# A nanobody against dihydrodipicolinate reductase

The target is a protein from Alphaproteobacteria annotated as dihydrodipicolinate reductase, possibly a single domain of it. All structures and outcomes described here are computed predictions that no experiment has verified.

Target sequence: MMKLNTVIMTAITVACLGMSTAFADVYMTGKEVAALVVGNTIEGQYRECTIGRKDFSEFFDEDGTVRGRERECRMTGNWTTYGGSWKVEDGKFCVYLGSDRTSGCFDYQVDEDGTLRRFNEEGAMDLMFKIYDGNPNNL

Starting nanobody: QVQLVESGGGLVQAEGSLRLSCLVSGDVDLLLLIGWYRQAPGKQREFVARIIVGNITQYADSVRGRFTISKDNSKKTLYLQMGSLQPEDTAVYYCRLNELRTYWGQGTQVTVSS

Backbone model:
Amino acid sequence: MMKLNTVIMTAITVACLGMSTAFADVYMTGKEVAALVVGNTIEGQYRECTIGRKDFSEFFDEDGTVRGRERECRMTGNWTTYGGSWKVEDGKFCVYLGSDRTSGCFDYQVDEDGTLRRFNEEGAMDLMFKIYDGNPNNL
Amino acid sequence: QVQLVESGGGLVQAEGSLRLSCLVSGDVDLLLLIGWYRQAPGKQREFVARIIVGNITQYADSVRGRFTISKDNSKKTLYLQMGSLQPEDTAVYYCRLNELRTYWGQGTQVTVSS
Repeated sequence: MMKLNTVIMTAITVACLGMSTAFADVYMTGKEVAALVVGNTIEGQYRECTIGRKDFSEFFDEDGTVRGRERECRMTGNWTTYGGSWKVEDGKFCVYLGSDRTSGCFDYQVDEDGTLRRFNEEGAMDLMFKIYDGNPNNL
Repeated sequence: QVQLVESGGGLVQAEGSLRLSCLVSGDVDLLLLIGWYRQAPGKQREFVARIIVGNITQYADSVRGRFTISKDNSKKTLYLQMGSLQPEDTAVYYCRLNELRTYWGQGTQVTVSS
């Protein structure tokens, strides 16, 4: 069987690409997002350390509160803590961390390894994170 | 009212197998987060395996390849097939369901003798 060189196998490649992207286009419901993050902690996956990028961790409590910590990436030393709230509203998972931080309702997808991707209202991915059980940072 | 009831624990020799079940009752949606945790005497409760949204399975490194998690939505039951059991797998095994809040079962004892 010819390996395919090829340009001739283009039709198969296109079909495979179409099938591959179908799973990436489905957004989670807000209730599904809550099931993953409530009672647990998120930590960002993207760590390119440019000026302004932060290391962060956020615990989502069952009472509707969020407690977080952040610091400039590649810095050692003290964390800055902050708080806010979450809720499920109109089928979306919403987070309100103050006017200079994340506030609003977002769309999410989950990867096969359990990593979540968050999408803003313009459809652009603006966050990737992993979920850790419980409150390991005692926030 | 949501209840989770584990069963299938017991005493087994090393290299043996057991199958745990978790029956979920009440008005809940099993499409969310459900899984198994365990607690050995004197240790903190630790993650074993879970099924998350999208039917994605995750395993702790210590059980990967030996344990298999599955569920049957029509029976509202979560399963854990445990193979190649070792004495360090001895623990109380708990079922956990997460929605807008967390639900836990009362646990089932698994004891692996050498």

Numbering is sequential along each chain and follows no antibody scheme.

The binder's CDR1 and CDR2 lie against a target helix, with binder L32, L33, I52 and V53 covering target K31, E32, A35 and L36. Nearby, binder I56 rests on target V110 and E112. Binder Y37, R50 and R96 converge on target D133. In CDR3, N98 hydrogen-bonds to the backbone of target A35 and V38, L100 lies on target W86, and R101 and T102 meet target E62.

## The CDR2 tip and the surrounding loops

The first design carries G54R, at a CDR2 glycine with no steady target contact. Given this edit, the binder is predicted to bind the target better. The arginine forms a salt bridge with target E32, so the gain probably comes from pairing with an acid that the binder previously only packed against. G54R enters the working design.

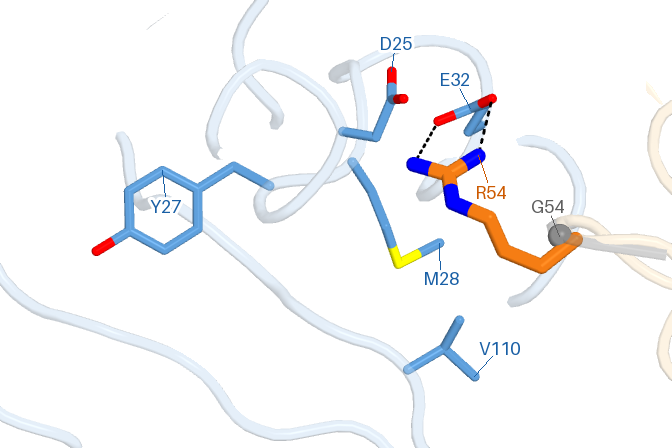
G54R near target Y27, M28 and E32, with the old side chain gray, the new one orange and target residues blue. Each close-up shows one of several predicted models, with close polar atoms joined by dashes; some don't hold up in repeat predictions, and the text doesn't count them.

R54K exchanges that arginine, the partner of target E32, for lysine. Compared with the working design, it produces looser predicted binding. The lysine only grazes target V110 and the salt bridge disappears, although binder V53 gains contact with V110. Positive charge alone seems insufficient, perhaps because arginine's longer reach and broad guanidinium group suit E32 better. R54 stays.

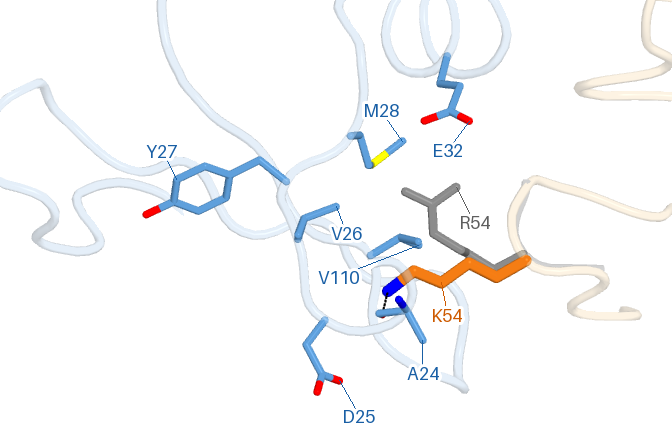
R54K beside target M28, E32 and V110.

The next design combines V53N, L100W and R101K. Binder V53 packs against target E32 and L36, L100 against W86, and R101 against E62. The variant is predicted to be strongly destabilizing for binding and is set aside. It has no reliable pose from which to read contacts. A polar asparagine on a leucine surface or a crowded tryptophan could each be costly, but the edits cannot be separated.

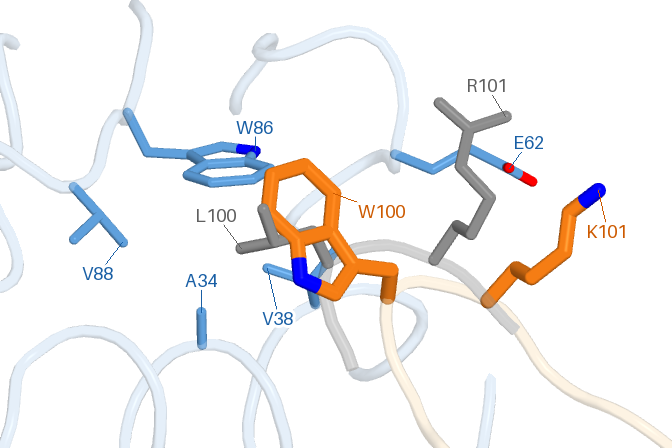
L100W and R101K with target V38, E62, W86 and V88.

R54P puts proline in place of the arginine that pairs with target E32. With it, the binder is expected to bind much worse, and the model cannot place it with confidence. Proline offers no charge and restricts the backbone. A distorted CDR2 turn could explain why it costs more than lysine does, and the edit is dropped.

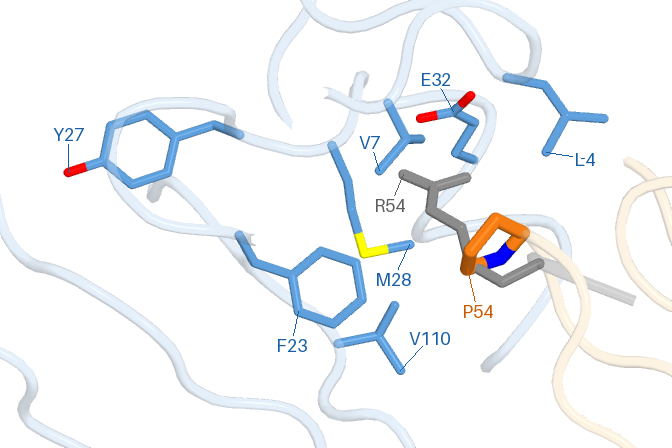
R54P near target Y27, M28, E32 and V110.

R50G, R54K and N98G together replace the binder residues that form salt bridges with target D133 (R50) and E32 (R54), along with the one that bonds to the backbone of target A35 and V38. Predicted binding is far looser than for the working design, which stands. No dependable pose emerges. R54K alone costs less, suggesting that one or both glycines add to the loss by removing polar anchors or loosening the loops.

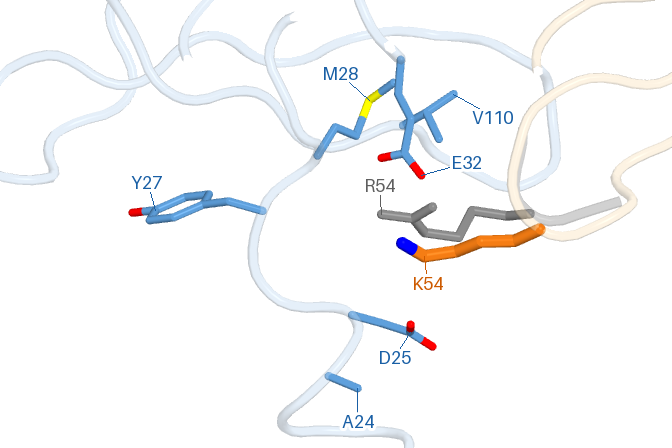
R54K, one of this design's edits, near target Y27, M28 and E32.

L32R, Q58P and T102I touch all three binder loops. L32 lies on target K31, E32 and A35, Q58 now only brushes target D113 and G114, and T102 makes a backbone hydrogen bond to target E62. The computed verdict is a large loss of binding, so none is kept. The pose is too uncertain to interpret, though an arginine beside target K31 and a proline in a binder strand are both plausible liabilities.

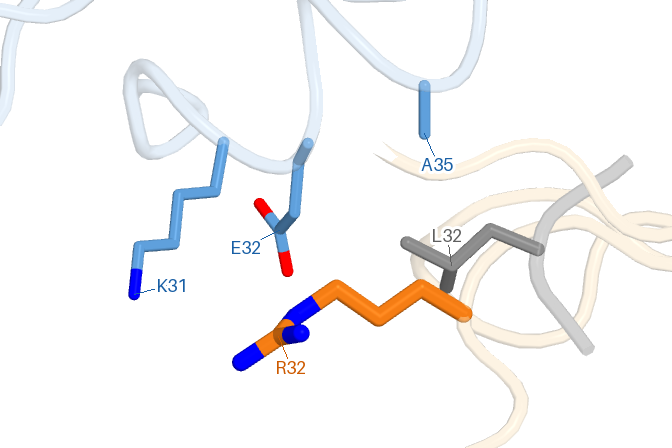
L32R facing target K31, E32 and A35.

## CDR1 on the target helix

L33W enlarges the binder residue that sits on target A35 and L36. The binder is predicted to bind better with it. Tryptophan keeps both partners, and its broad ring probably covers this nonpolar patch more fully. Elsewhere, binder R101 gains a salt bridge to target E62 while R96 loses its bridge to D133, so the effect may not be purely local. L33W joins G54R in the working design.

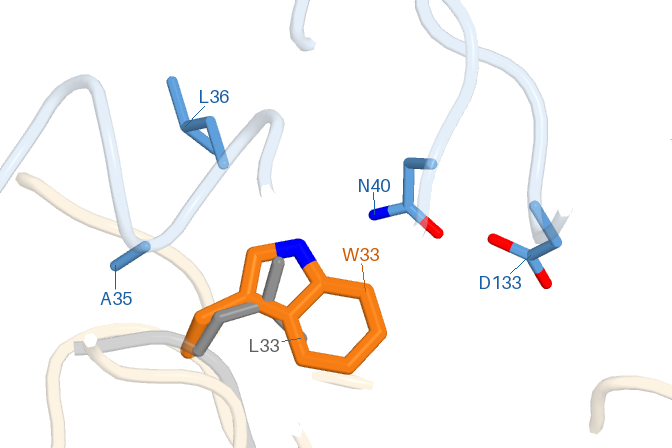
L33W among target A35, L36, N40 and D133.

## The contacts around target E62 and D133

R101W replaces the CDR3 arginine that both packs against target E62 and pairs with its charge. This produces far looser predicted binding, and R101 is retained. Tryptophan still lies against E62 but cannot form the salt bridge. New contacts from binder W33 to target N40 and I131, and from T102 to E62, do not compensate. A bulky neutral ring appears ill suited to this acidic spot.

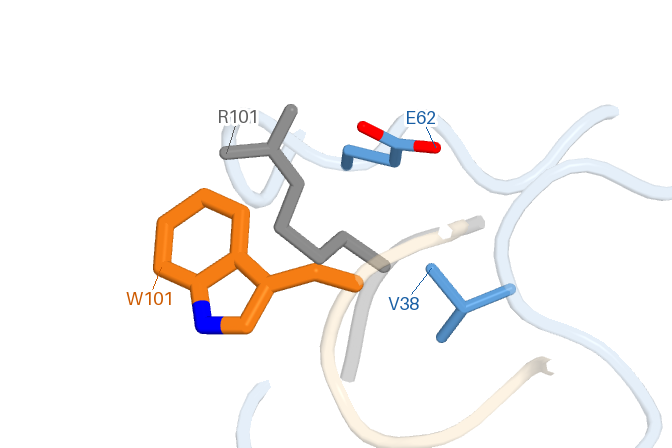
R101W next to target V38 and E62.

R96D reverses the charge of a binder residue that hydrogen-bonds to target N40. The edit is predicted to be severely destabilizing and is discarded. The model finds no trustworthy pose. Aspartate is probably too short to reach N40, and it brings negative charge close to target D133.

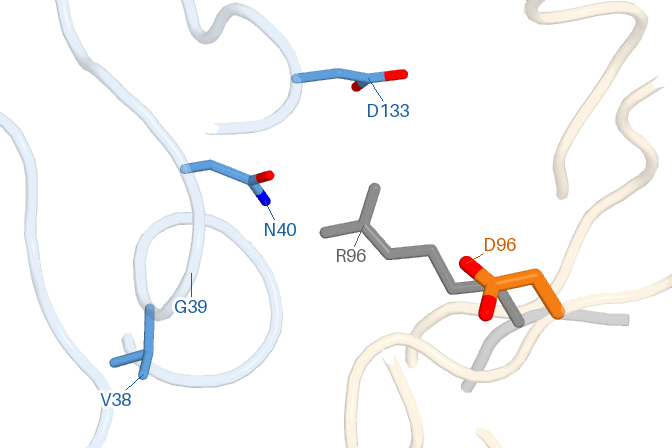
R96D with target G39, N40 and D133.

E99K, R101K and T102K place three lysines in CDR3. Binder E99 lightly touches target K31, A34, A35 and V38, R101 bridges to E62, and T102 now just skims V38, G39 and E62. Given these edits, the binder is expected to bind much worse, so the working design is unchanged. K101 contacts target E62 without a salt bridge, while K102 packs on G39 and bonds to E62 through its backbone. Binder N98 loses its packing on target A35. Added positive charge does not appear to secure an ion pair, though no single lysine can be blamed.

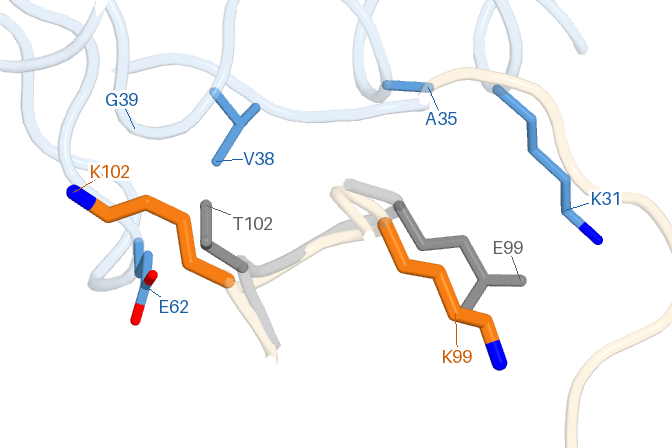
T102K and E99K near target K31, A35, V38, G39 and E62.

R50Q neutralizes the CDR2 arginine that forms a salt bridge with target D133. Predicted binding becomes much looser, and R50 stays. Glutamine makes no lasting target contact. Binder Y37 also loses its packing on D133, R96 its bond to target N40, and W33 its contact with target A35, despite a few new contacts elsewhere. The R50 salt bridge therefore seems to hold the surrounding interface in position.

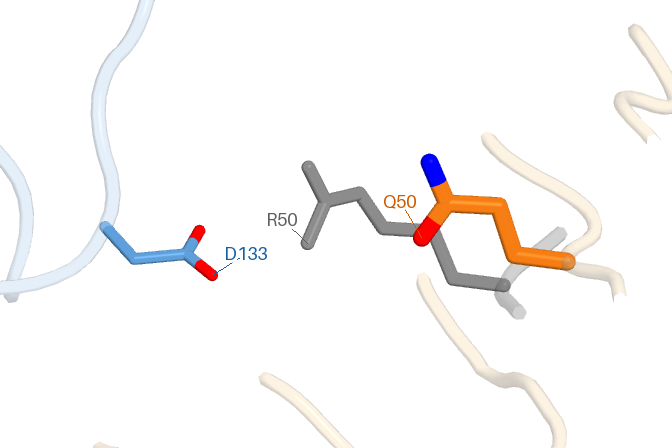
R50Q opposite target D133.

## The rim and the adjoining loop positions

L32Y, E99G and L100E come as a set. Binder L32 rests on target E32 and A35, E99 grazes the helix around A34 and A35, and L100 rests on target W86. The variant is predicted to be roughly neutral for binding and is not adopted. Y32 adds contact with target K31, G99 stays marginal and E100 still lies on W86, while binder R101 loses its bridge to E62. These positions may be tolerant, or gains and losses may cancel.

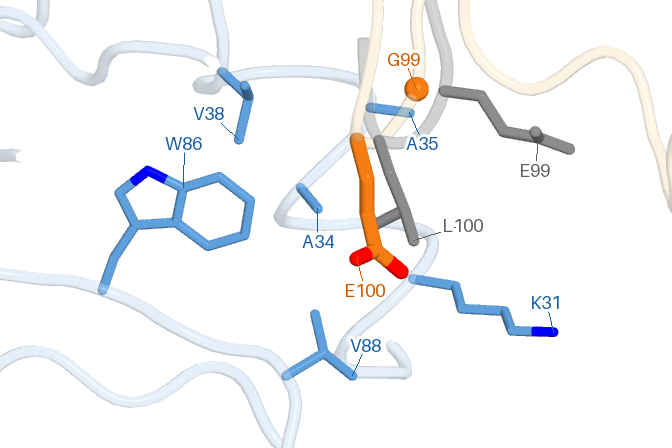
L100E and E99G with target A34, A35, V38, W86 and V88.

Another design joins E99G, at that lightly touching position, with L30D and T57I, at binder positions without steady target contact. The binder is predicted to bind better with these edits, and all three enter the working design. D30 and I57 still make no steady contact, G99 remains peripheral, and binder N98 loses its packing on target A35. The contacts do not explain the gain, and no one edit can take the credit.

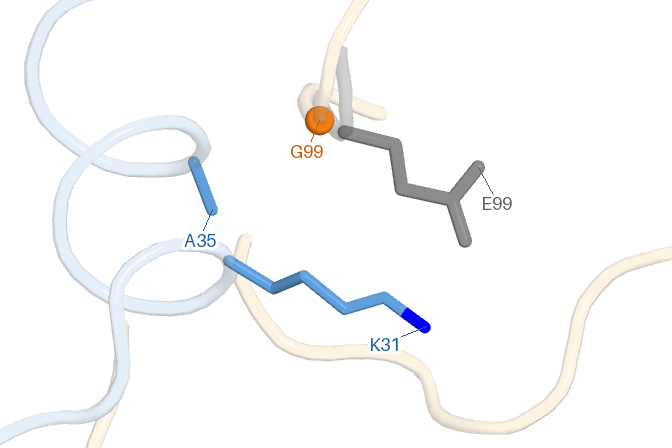
E99G beside target K31 and A35.

R50H, V53F and N98E alter three well-connected binder residues. R50 pairs with target D133, V53 now nestles among target M28, E32, L36 and V110, and N98 bonds to the backbone of target A35 and V38. Together they produce far looser predicted binding and are left out. No pose is reliable. Losing R50 could be enough, as R50Q suggests, but phenylalanine may also crowd its site, and glutamate cannot donate side-chain hydrogen bonds to backbone carbonyls.

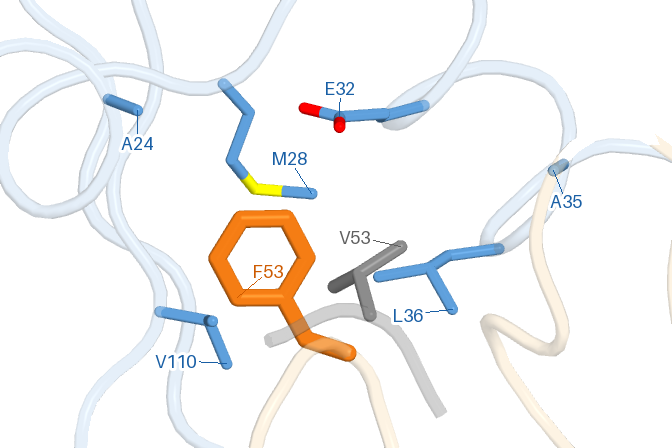
V53F among target M28, E32, L36 and V110.

T102N changes a binder threonine in slight contact with target V38, G39 and E62. The computed verdict is destabilizing for binding, so T102 remains. Asparagine makes a backbone hydrogen bond to target E62, which leaves the loss unexplained by the contacts.

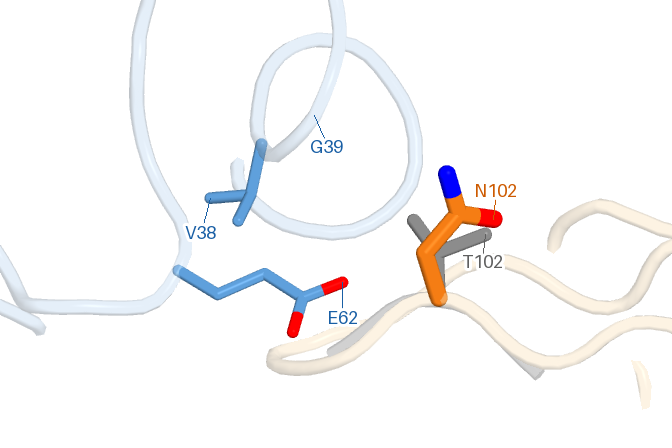
T102N near target V38, G39 and E62.

## The resulting interface

The best design carries L30D, L33W, G54R, T57I and E99G. It is predicted to bind far better than the starting nanobody, with a confidently modelled interface in which binder R96 again bridges to target D133.

Final sequence: QVQLVESGGGLVQAEGSLRLSCLVSGDVDDLLWIGWYRQAPGKQREFVARIIVRNIIQYADSVRGRFTISKDNSKKTLYLQMGSLQPEDTAVYYCRLNGLRTYWGQGTQVTVSS

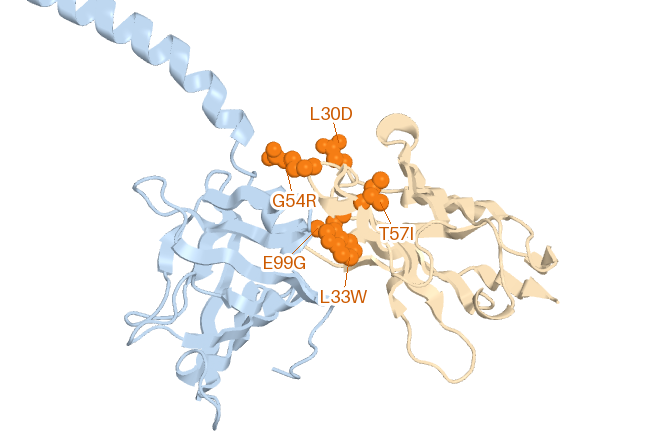
The final complex, with the target pale blue, the binder pale orange and the side chains that differ from the start as orange spheres.

## What the target wants from a binder

The predictions favor arginines facing the target's acids: binder R50 and R96 at D133, R54 at E32, and R101 at E62. Every single substitution tried at these arginines weakens predicted binding, even lysine at position 54.

They also favor nonpolar cover for the target helix, with tryptophan over leucine at binder position 33 against target A35 and L36. Binder V53 and N98 are best kept provisionally, since they are only changed in combinations. Binder positions 32, 99 and 100 appear more tolerant, while threonine is preferred to asparagine at 102.

The predictions argue against neutralizing binder R50, placing an acid at 96, proline at 54 or tryptophan at 101, and treating lysine as a stand-in for arginine.